# Mutations in a minibinder against a Chitinimonas porin

The target is the OmpA-OmpF porin (OOP family) of Chitinimonas taiwanensis.

Target sequence: MNKLFSALALAAALSAPALANDLYIGADIGRSDIEVDAGNGFAVSKDSTSFAVFGGVQFHKNFAAELAYRDLGELKSGNAKLSAYALQASLLGSLPVSNEFSLLGRVGLASINAEYRESGFGYSYSEDSSETKPFFGVGARYAVNKQLGIRAEYNQYAEIDDTTISTLTVGVDYRF

Starting binder: SIEAYIPEVEEYITVFKEYIKKLEEAIEQVDDPDSPEGKILKMFLTTFKIGLDILEKILKKLKELANN

The two are predicted to dock like this:
């Protein structure tokens, strides 16, 4: 048995029995807006398609803990490629405003992993980096039914060196 | 009314403190704290602590407003 799943299952199993312990999975797609400050009053930005898969546990009627894998896209130039992904652990708070709509707030940590690759005739080079940064977000969720929800979110990640990342996503979740 | 929100936020703080304790105990039981599962548990622990700090600041502000 994978120890990763055992640790997550143990944390979920310690939830209070009187609370709805709803497990859920989901996915989202959207746009990452990446801005790099070049340090001379000049900033360069690029938009990229982003997607994520996620799973979580609603451990309180207003709070869930969520683990996500997010693809942040890639940049190619000549023989060079830069790609990135993030592992995210977050708390999702919900405030019902009707039977179907909730406002969402999110705080979390993202372990952002970037890989640089360069290859040419007779050589190859690669370099990896990893950094953990906080992020926060806001959004809304519409409950299509008791099992299926649609969510839209804006998330802002803490600055990494001279780089700022934000995302705007639309996703679905399924509650068992 | 402002006073009605105080008990709700106090309940949230209690729940977060309980989960922080559970996470600390789970981290102690990990065979290798530098493993992927150890890292994920530590990320959640830090995230819950950030959440608790936010809730405590909200409670303090609610109590200030209720006294005026």
């Amino acid at each position: 048995m994978n120890k990763l799943f055992s640790a997550l299952a143990l944390a979920a199993a310690l939830s209070a029995p009187a609370l709805a312990n709803d497990l859920y999975i989901g996915a989202d797609i959207g746009r990452s807006d990446i801005e790099v400050d070049a340090g001379n009053g000049f900033a360069v930005s690029k938009d990229s398609t982003s997607f994520a898969v996620f799973g979580g546990v609603q451990f309180h009627k207003n709070f869930a803990a969520e683990l996500a894998y997010r693809d942040l896209g890639e940049l190619k130039s000549g023989n060079a490629k830069l790609s990135a992904y993030a592992l995210q652990a977050s708390l999702l708070g919900s405030l019902p405003v009707s039977n179907e709509f909730s406002l969402l707030g999110r705080v979390g940590l993202a372990s952002i992993n970037a890989e640089y690759r360069e290859s040419g005739f007779g050589y190859s080079y690669s370099e990896d980096s990893s950094e953990t940064k906080p992020f926060f977000g806001v959004g809304a969720r519409y409950a299509v039914n008791k099992q299926l929800g649609i969510r839209a979110e804006y998330n802002q990640y803490a600055e990494i060196d001279d780089t700022t990342i934000s995302t705007l996503t639309v996703g679905v979740d399924y509650r068992f | 009314s402002i006073e009605a929100y105080i008990p709700e936020v106090e309940e949230y703080i209690t729940v977060f403190k309980e989960y922080i304790k559970k996470l600390e105990e789970a981290i102690e039981q990990v065979d290798d704290p530098d493993s992927p599962e150890g890292k994920i548990l530590k990320m959640f622990l830090t995230t819950f602590k950030i959440g608790l700090d936010i809730l405590e600041k909200i409670l303090k502000k609610l109590k200030e407003l209720a006294n005026n």

All structures and binding outcomes here are computational predictions, and none comes from an assay.

## M43E+F44Y

With M43E+F44Y, predicted affinity decreases sharply, and the mutant cannot be placed reliably on the target. In the binder's second helix, Met43 originally touches target Ala89 and Leu109, while Phe44 covers target Ala65, Glu66, Leu67 and Ala89. A carboxylate and a hydroxyl are probably costly to bury against these largely nonpolar strands. The starting design remains the running best.

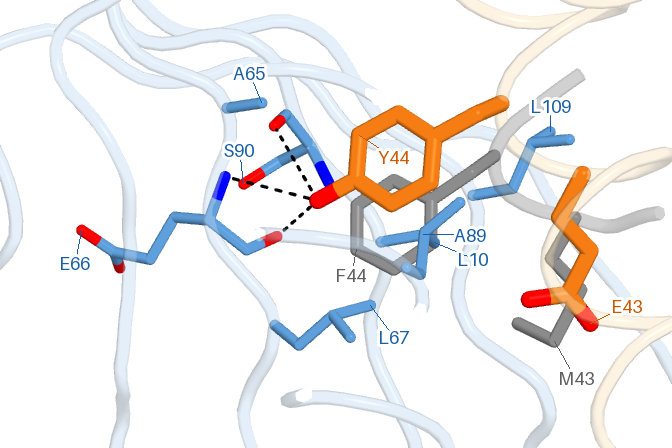
M43E+F44Y near target Ala65, Leu67, Ala89 and Leu109, with old side chains gray, new ones orange and target residues blue. Dashes in these pictures mark polar contacts in a single prediction; the text follows the consensus of the predictions, so the two can differ.

## E11L+I40V

Computed binding goes down for E11L+I40V, which is not kept. Leucine cannot make the hydrogen bond from Glu11, in the binder's first helix, to target His60. The shorter Val40 retains target Leu67 but exchanges Leu87 for Ser6. Either loss could outweigh a new contact between binder Lys22 and target Ala13.

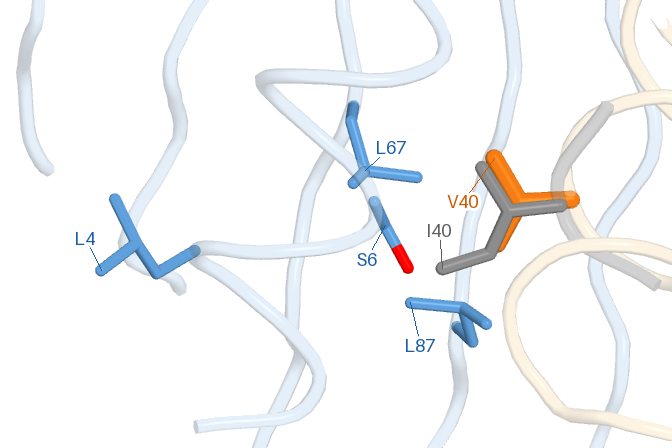
I40V beside target Ser6, Leu67 and Leu87.

## E18F+T47A

The predicted effect of E18F+T47A is positive, making it the running best. Binder position 18 has no stable contact before or after. In the second helix, Thr47 touches target Ser90, Leu91 and Val107, whereas Ala47 touches only Leu91. Binder Phe48 also trades target Ala65 for Leu14. Removing a hydroxyl from a nonpolar patch may help, although neither mutation is tested alone.

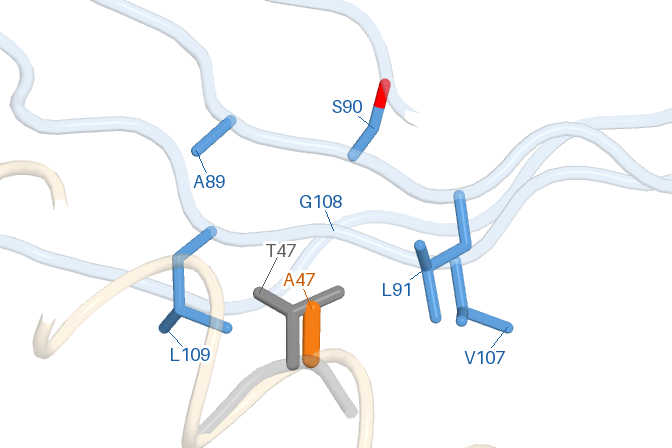
T47A beside target Ser90, Leu91 and Val107.

## Y12T+F16I+K39E

Y12T+F16I+K39E is predicted to be very damaging and is dropped. In the binder's first helix, Tyr12 lies against target His60, Asn62 and Phe63 and hydrogen-bonds to Asn62, while Phe16 bridges target Phe63 and Leu91. Their smaller, β-branched replacements reach only Phe63, and binder Glu11 loses its hydrogen bond. Position 39 makes no lasting contact in either form, so the thinner packing is the likelier cause.

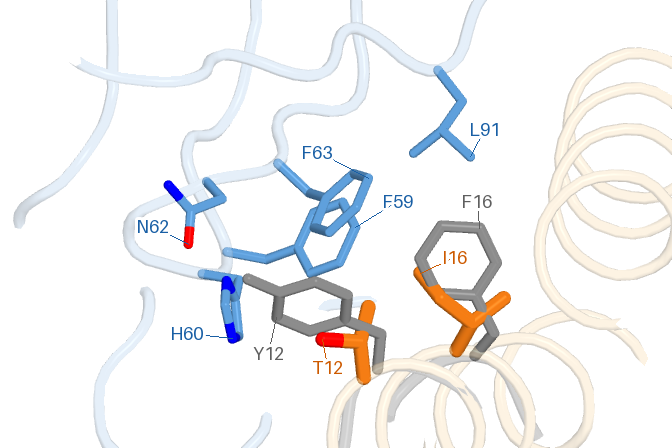
Y12T+F16I near target His60, Asn62, Phe63 and Leu91.

## K22A+L23S+I54V

Computed binding goes down steeply for K22A+L23S+I54V, leaving no dependable pose, and the running best stands. Binder Leu23 previously rests on target Ala13, which Lys22 only grazes, and binder Ile54 brushes target Val107. Such modest contacts hardly explain the result. Shrinking Leu23 and Ile54 may instead loosen the packing between the binder's own helices.

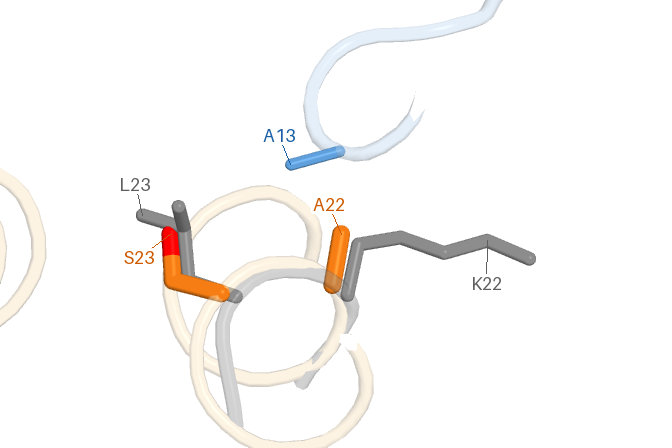
K22A and L23S near target Ala13, with the mutant superimposed on the earlier design's pose.

## E8Q+Y12W+P36A

Predicted affinity increases with E8Q+Y12W+P36A, and all three mutations are carried forward. Binder Trp12 lies against target Asn62 and Phe63, without the tyrosine's His60 contact or, in this model, its hydrogen bond. Binder Glu37 loses target Phe5, and positions 8 and 36 remain off the interface. The contacts do not explain the gain, though the broad indole may suit Phe63 and Ala36 may benefit the second helix.

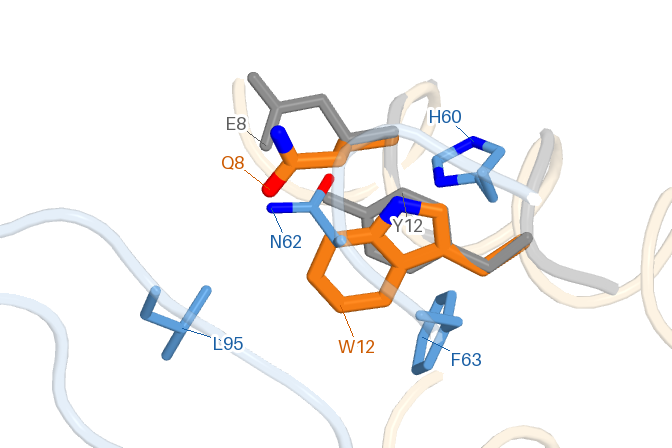
E8Q+Y12W, with target His60, Asn62, Phe63 and Leu95.

## E28D+E37Q

E28D+E37Q is predicted to be tolerated, with essentially no change, so the running best stays. Neither binder glutamate has a stable contact beforehand, nor does Asp28 afterward. Gln37 meets target Phe5, Ser6 and Ala9 and forms a backbone hydrogen bond with Ser6, while binder Leu41 gains Ala9. These additions near the target's N-terminus bring no evident net benefit.

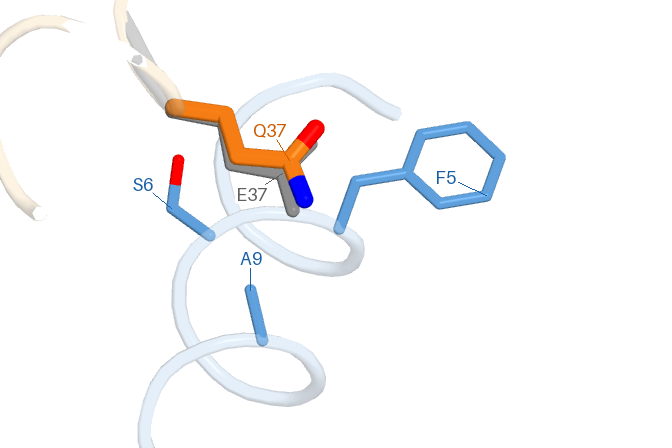
E37Q beside target Phe5, Ser6 and Ala9.

## V15H+K22T

For V15H+K22T, the predicted effect is strongly negative, and neither mutation is kept. Binder Val15 touches target Phe59 and His60, but histidine retains only His60. Position 22 merely swaps a glancing contact with target Ala13 for one with Leu14. The polar imidazole probably fits this site less well than an aliphatic side chain.

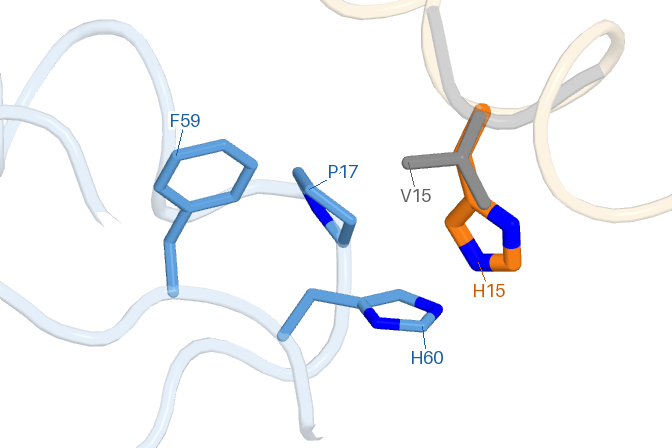
V15H near target Pro17, Phe59 and His60.

## Y19L+L41Y+M43P

Y19L+L41Y+M43P causes a large decrease in predicted affinity, yields no trustworthy pose and is discarded. In the running best, binder Tyr19 touches target Leu14 and Phe59, Met43 spans target Ala89, Leu109, Ala110 and Ser111, and Leu41 has no persistent partner. Proline lacks both methionine's reach and the backbone NH that a helix needs, so it may distort the binding face. Losing the Tyr19 ring could add to the cost.

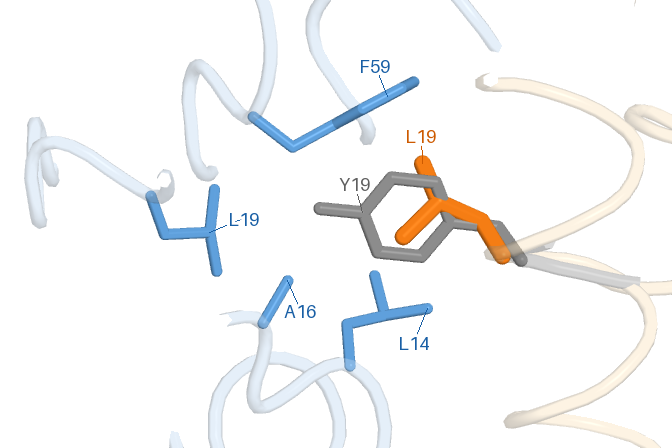
Y19L near target Leu14 and Phe59, with the mutant overlaid on the earlier design's pose.

## V15A+F44L+I54T

Computed binding goes down markedly with V15A+F44L+I54T, which is set aside. Binder Phe44 covers target Leu10, Ala65, Glu66, Leu67, Ala89 and Ser90, of which leucine keeps only Ala89. Binder Ala15 no longer reaches target Phe59 or His60, and Ile40 loses target Leu87. Position 54 has no regular contact either way. Reduced nonpolar coverage on both helices is a plausible cause.

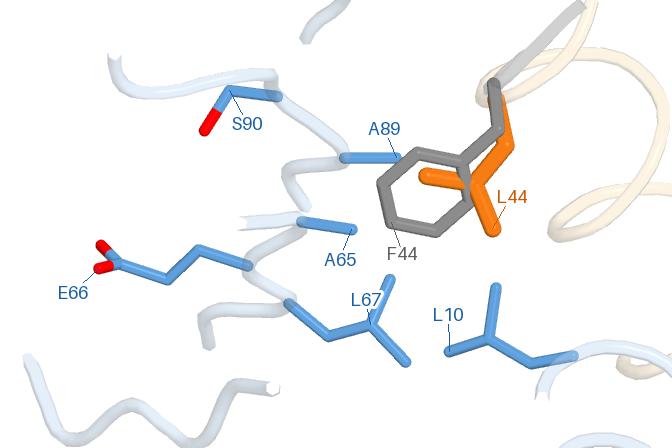
F44L near target Leu10, Ala65, Leu67 and Ala89.

## F16L+V30L+E37Q

F16L+V30L+E37Q is predicted to be advantageous and becomes the running best. Binder Leu16 preserves the contacts with target Phe63 and Leu91, so an aromatic ring appears unnecessary here. Gln37 reaches target Ala9, while loop position 30 stays off the interface. Binder Ala26 gains target Ala13, Phe48 regains target Ala65, and Ala47 shifts from target Leu91 to Gly108. A closer overall fit may be responsible, but no single mutation can be credited.

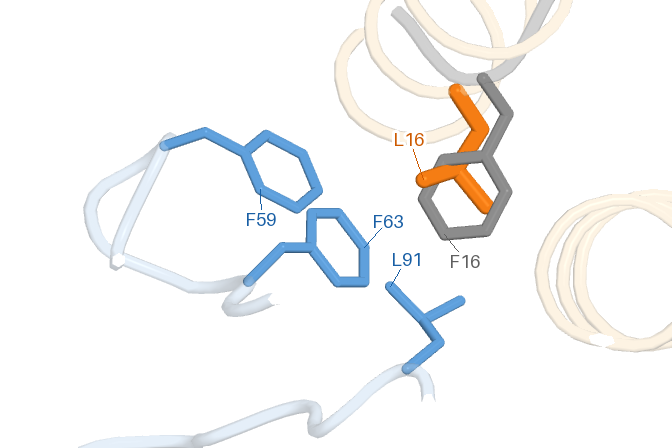
F16L beside target Phe59, Phe63 and Leu91.

## F44V+T46V

Predicted affinity decreases for F44V+T46V, so it is not adopted. Binder position 46 touches target Leu109 as either residue. Val44, however, retains only target Leu10 and gives up the strand surface around Ala65, Leu67 and Ala89. Binder Trp12 and Ile40 also lose target Leu95 and Leu87, respectively. Like leucine, valine seems unable to replace the flat Phe44 ring.

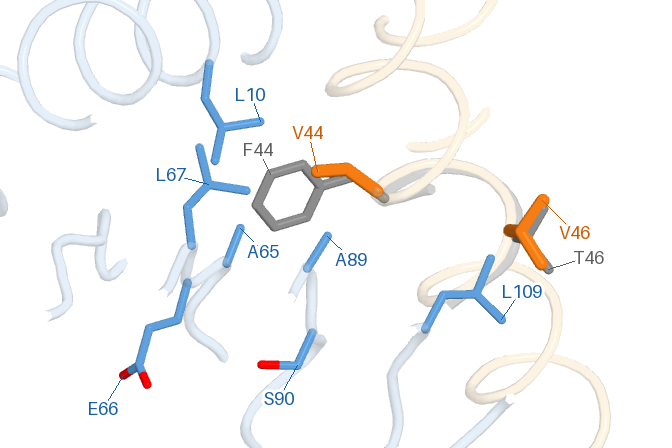
F44V+T46V near target Leu10, Ala65, Leu67, Ala89 and Leu109.

## A47I+F48L

The predicted effect of A47I+F48L is negative and large, leaving the running best unchanged. Where binder Ala47 touches only target Gly108, isoleucine spreads over Ala89 to Leu91 and Val107 to Leu109. Binder Leu48 only skims target Leu91, whereas phenylalanine also engages Phe59 and Ala65. Binder Tyr19 gains a hydrogen bond to the target's Phe59 backbone, but Glu11, Ile40 and Met43 lose contacts. Bulk at position 47 may prop the helix away from the strands, compounding the loss of the ring.

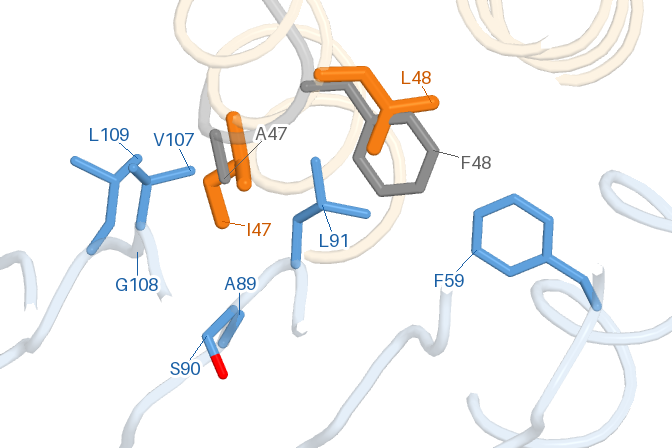
A47I+F48L near target Phe59, Leu91, Val107 and Gly108.

## V15L+F18L

Computed binding is about level for V15L+F18L, and the running best is retained. Binder Leu15 extends from target His60 to Phe59 and Phe63. Meanwhile, Leu18 gives up the contacts that Phe18 by now makes with target Ala16 and Pro17. The binder's Glu11 hydrogen bond also disappears, and its Trp12 and Leu16 lose target Leu95 and Phe63, respectively. Gains and losses may cancel.

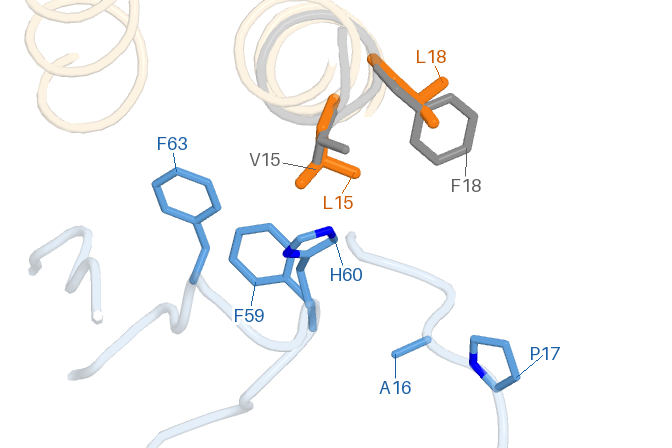
V15L+F18L near target Ala16, Pro17, Phe59, His60 and Phe63.

## A4Y+A47E

A4Y+A47E is predicted to be damaging and is not carried forward. Binder position 4 stays clear of the target. Glu47 reaches beyond target Gly108 to Ala89, Ser90 and Val107, and hydrogen-bonds to the backbone of target Ser90, Leu91 and Leu109. Binder Ile40 again loses target Leu87. The new bonds probably do not repay the cost of burying a larger, charged side chain.

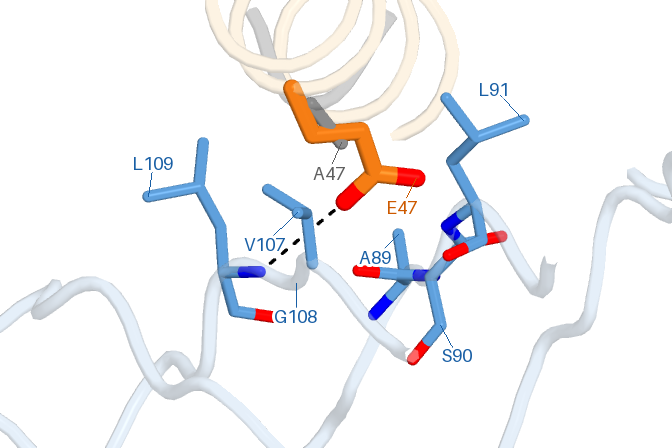
A47E beside target Ser90, Leu91, Gly108 and Leu109.

## V15I+Q37L+F48D

With V15I+Q37L+F48D, computed binding goes down, and the mutant is dropped. Binder Ile15 adds target Phe59 to its His60 contact, but Leu37 loses target Ala9. Binder Asp48 abandons target Phe59 and Ala65 and only grazes Leu91. The binder's Glu11 hydrogen bond and its Ala26 contact with target Ala13 also vanish. A short carboxylate on the hydrophobic patch under Phe48 is the likeliest liability.

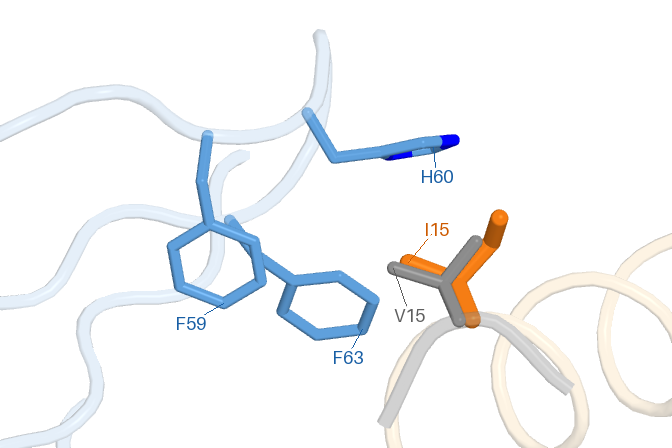
V15I near target Phe59, His60 and Phe63.

## The final design

The best design overall combines E18F+T47A, E8Q+Y12W+P36A and F16L+V30L+E37Q. Its predicted binding is far better than that of the starting design, and its interface is modelled with confidence.

Final binder: SIEAYIPQVEEWITVLKFYIKKLEEAIEQLDDPDSAQGKILKMFLTAFKIGLDILEKILKKLKELANN

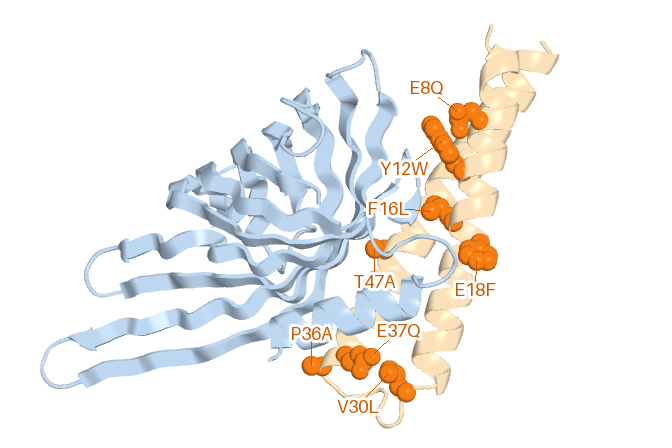
The final complex, with the target pale blue, the binder pale orange and side chains that differ from the start as orange spheres.

## What the target favors

The predictions favor a largely nonpolar, two-helix face against the target's strands, although every mutant combines mutations and individual preferences are therefore inferred. On the binder's second helix, they favor phenylalanine at 44, over target Ala65, Leu67 and Ala89, and at 48, over target Phe59 and Leu91. A small Ala47 suits target Gly108, while hydrophobic Ile40 and Met43 cover target Leu87 and Leu109, respectively.

On the binder's first helix, they favor a large aromatic at 12 against target Asn62 and Phe63, valine or leucine at 15 by target His60, and leucine at 16 across target Phe63 and Leu91. Binder Tyr19 and Leu23 appear worth keeping. The hydrogen bond from binder Glu11 to target His60 may help but does not seem essential.

The predictions argue against charge at binder positions 43, 47 and 48, proline at 43, bulk at 47 and smaller replacements for Phe44 or Phe48. Extra contacts that come at the expense of this nonpolar fit are not expected to improve binding.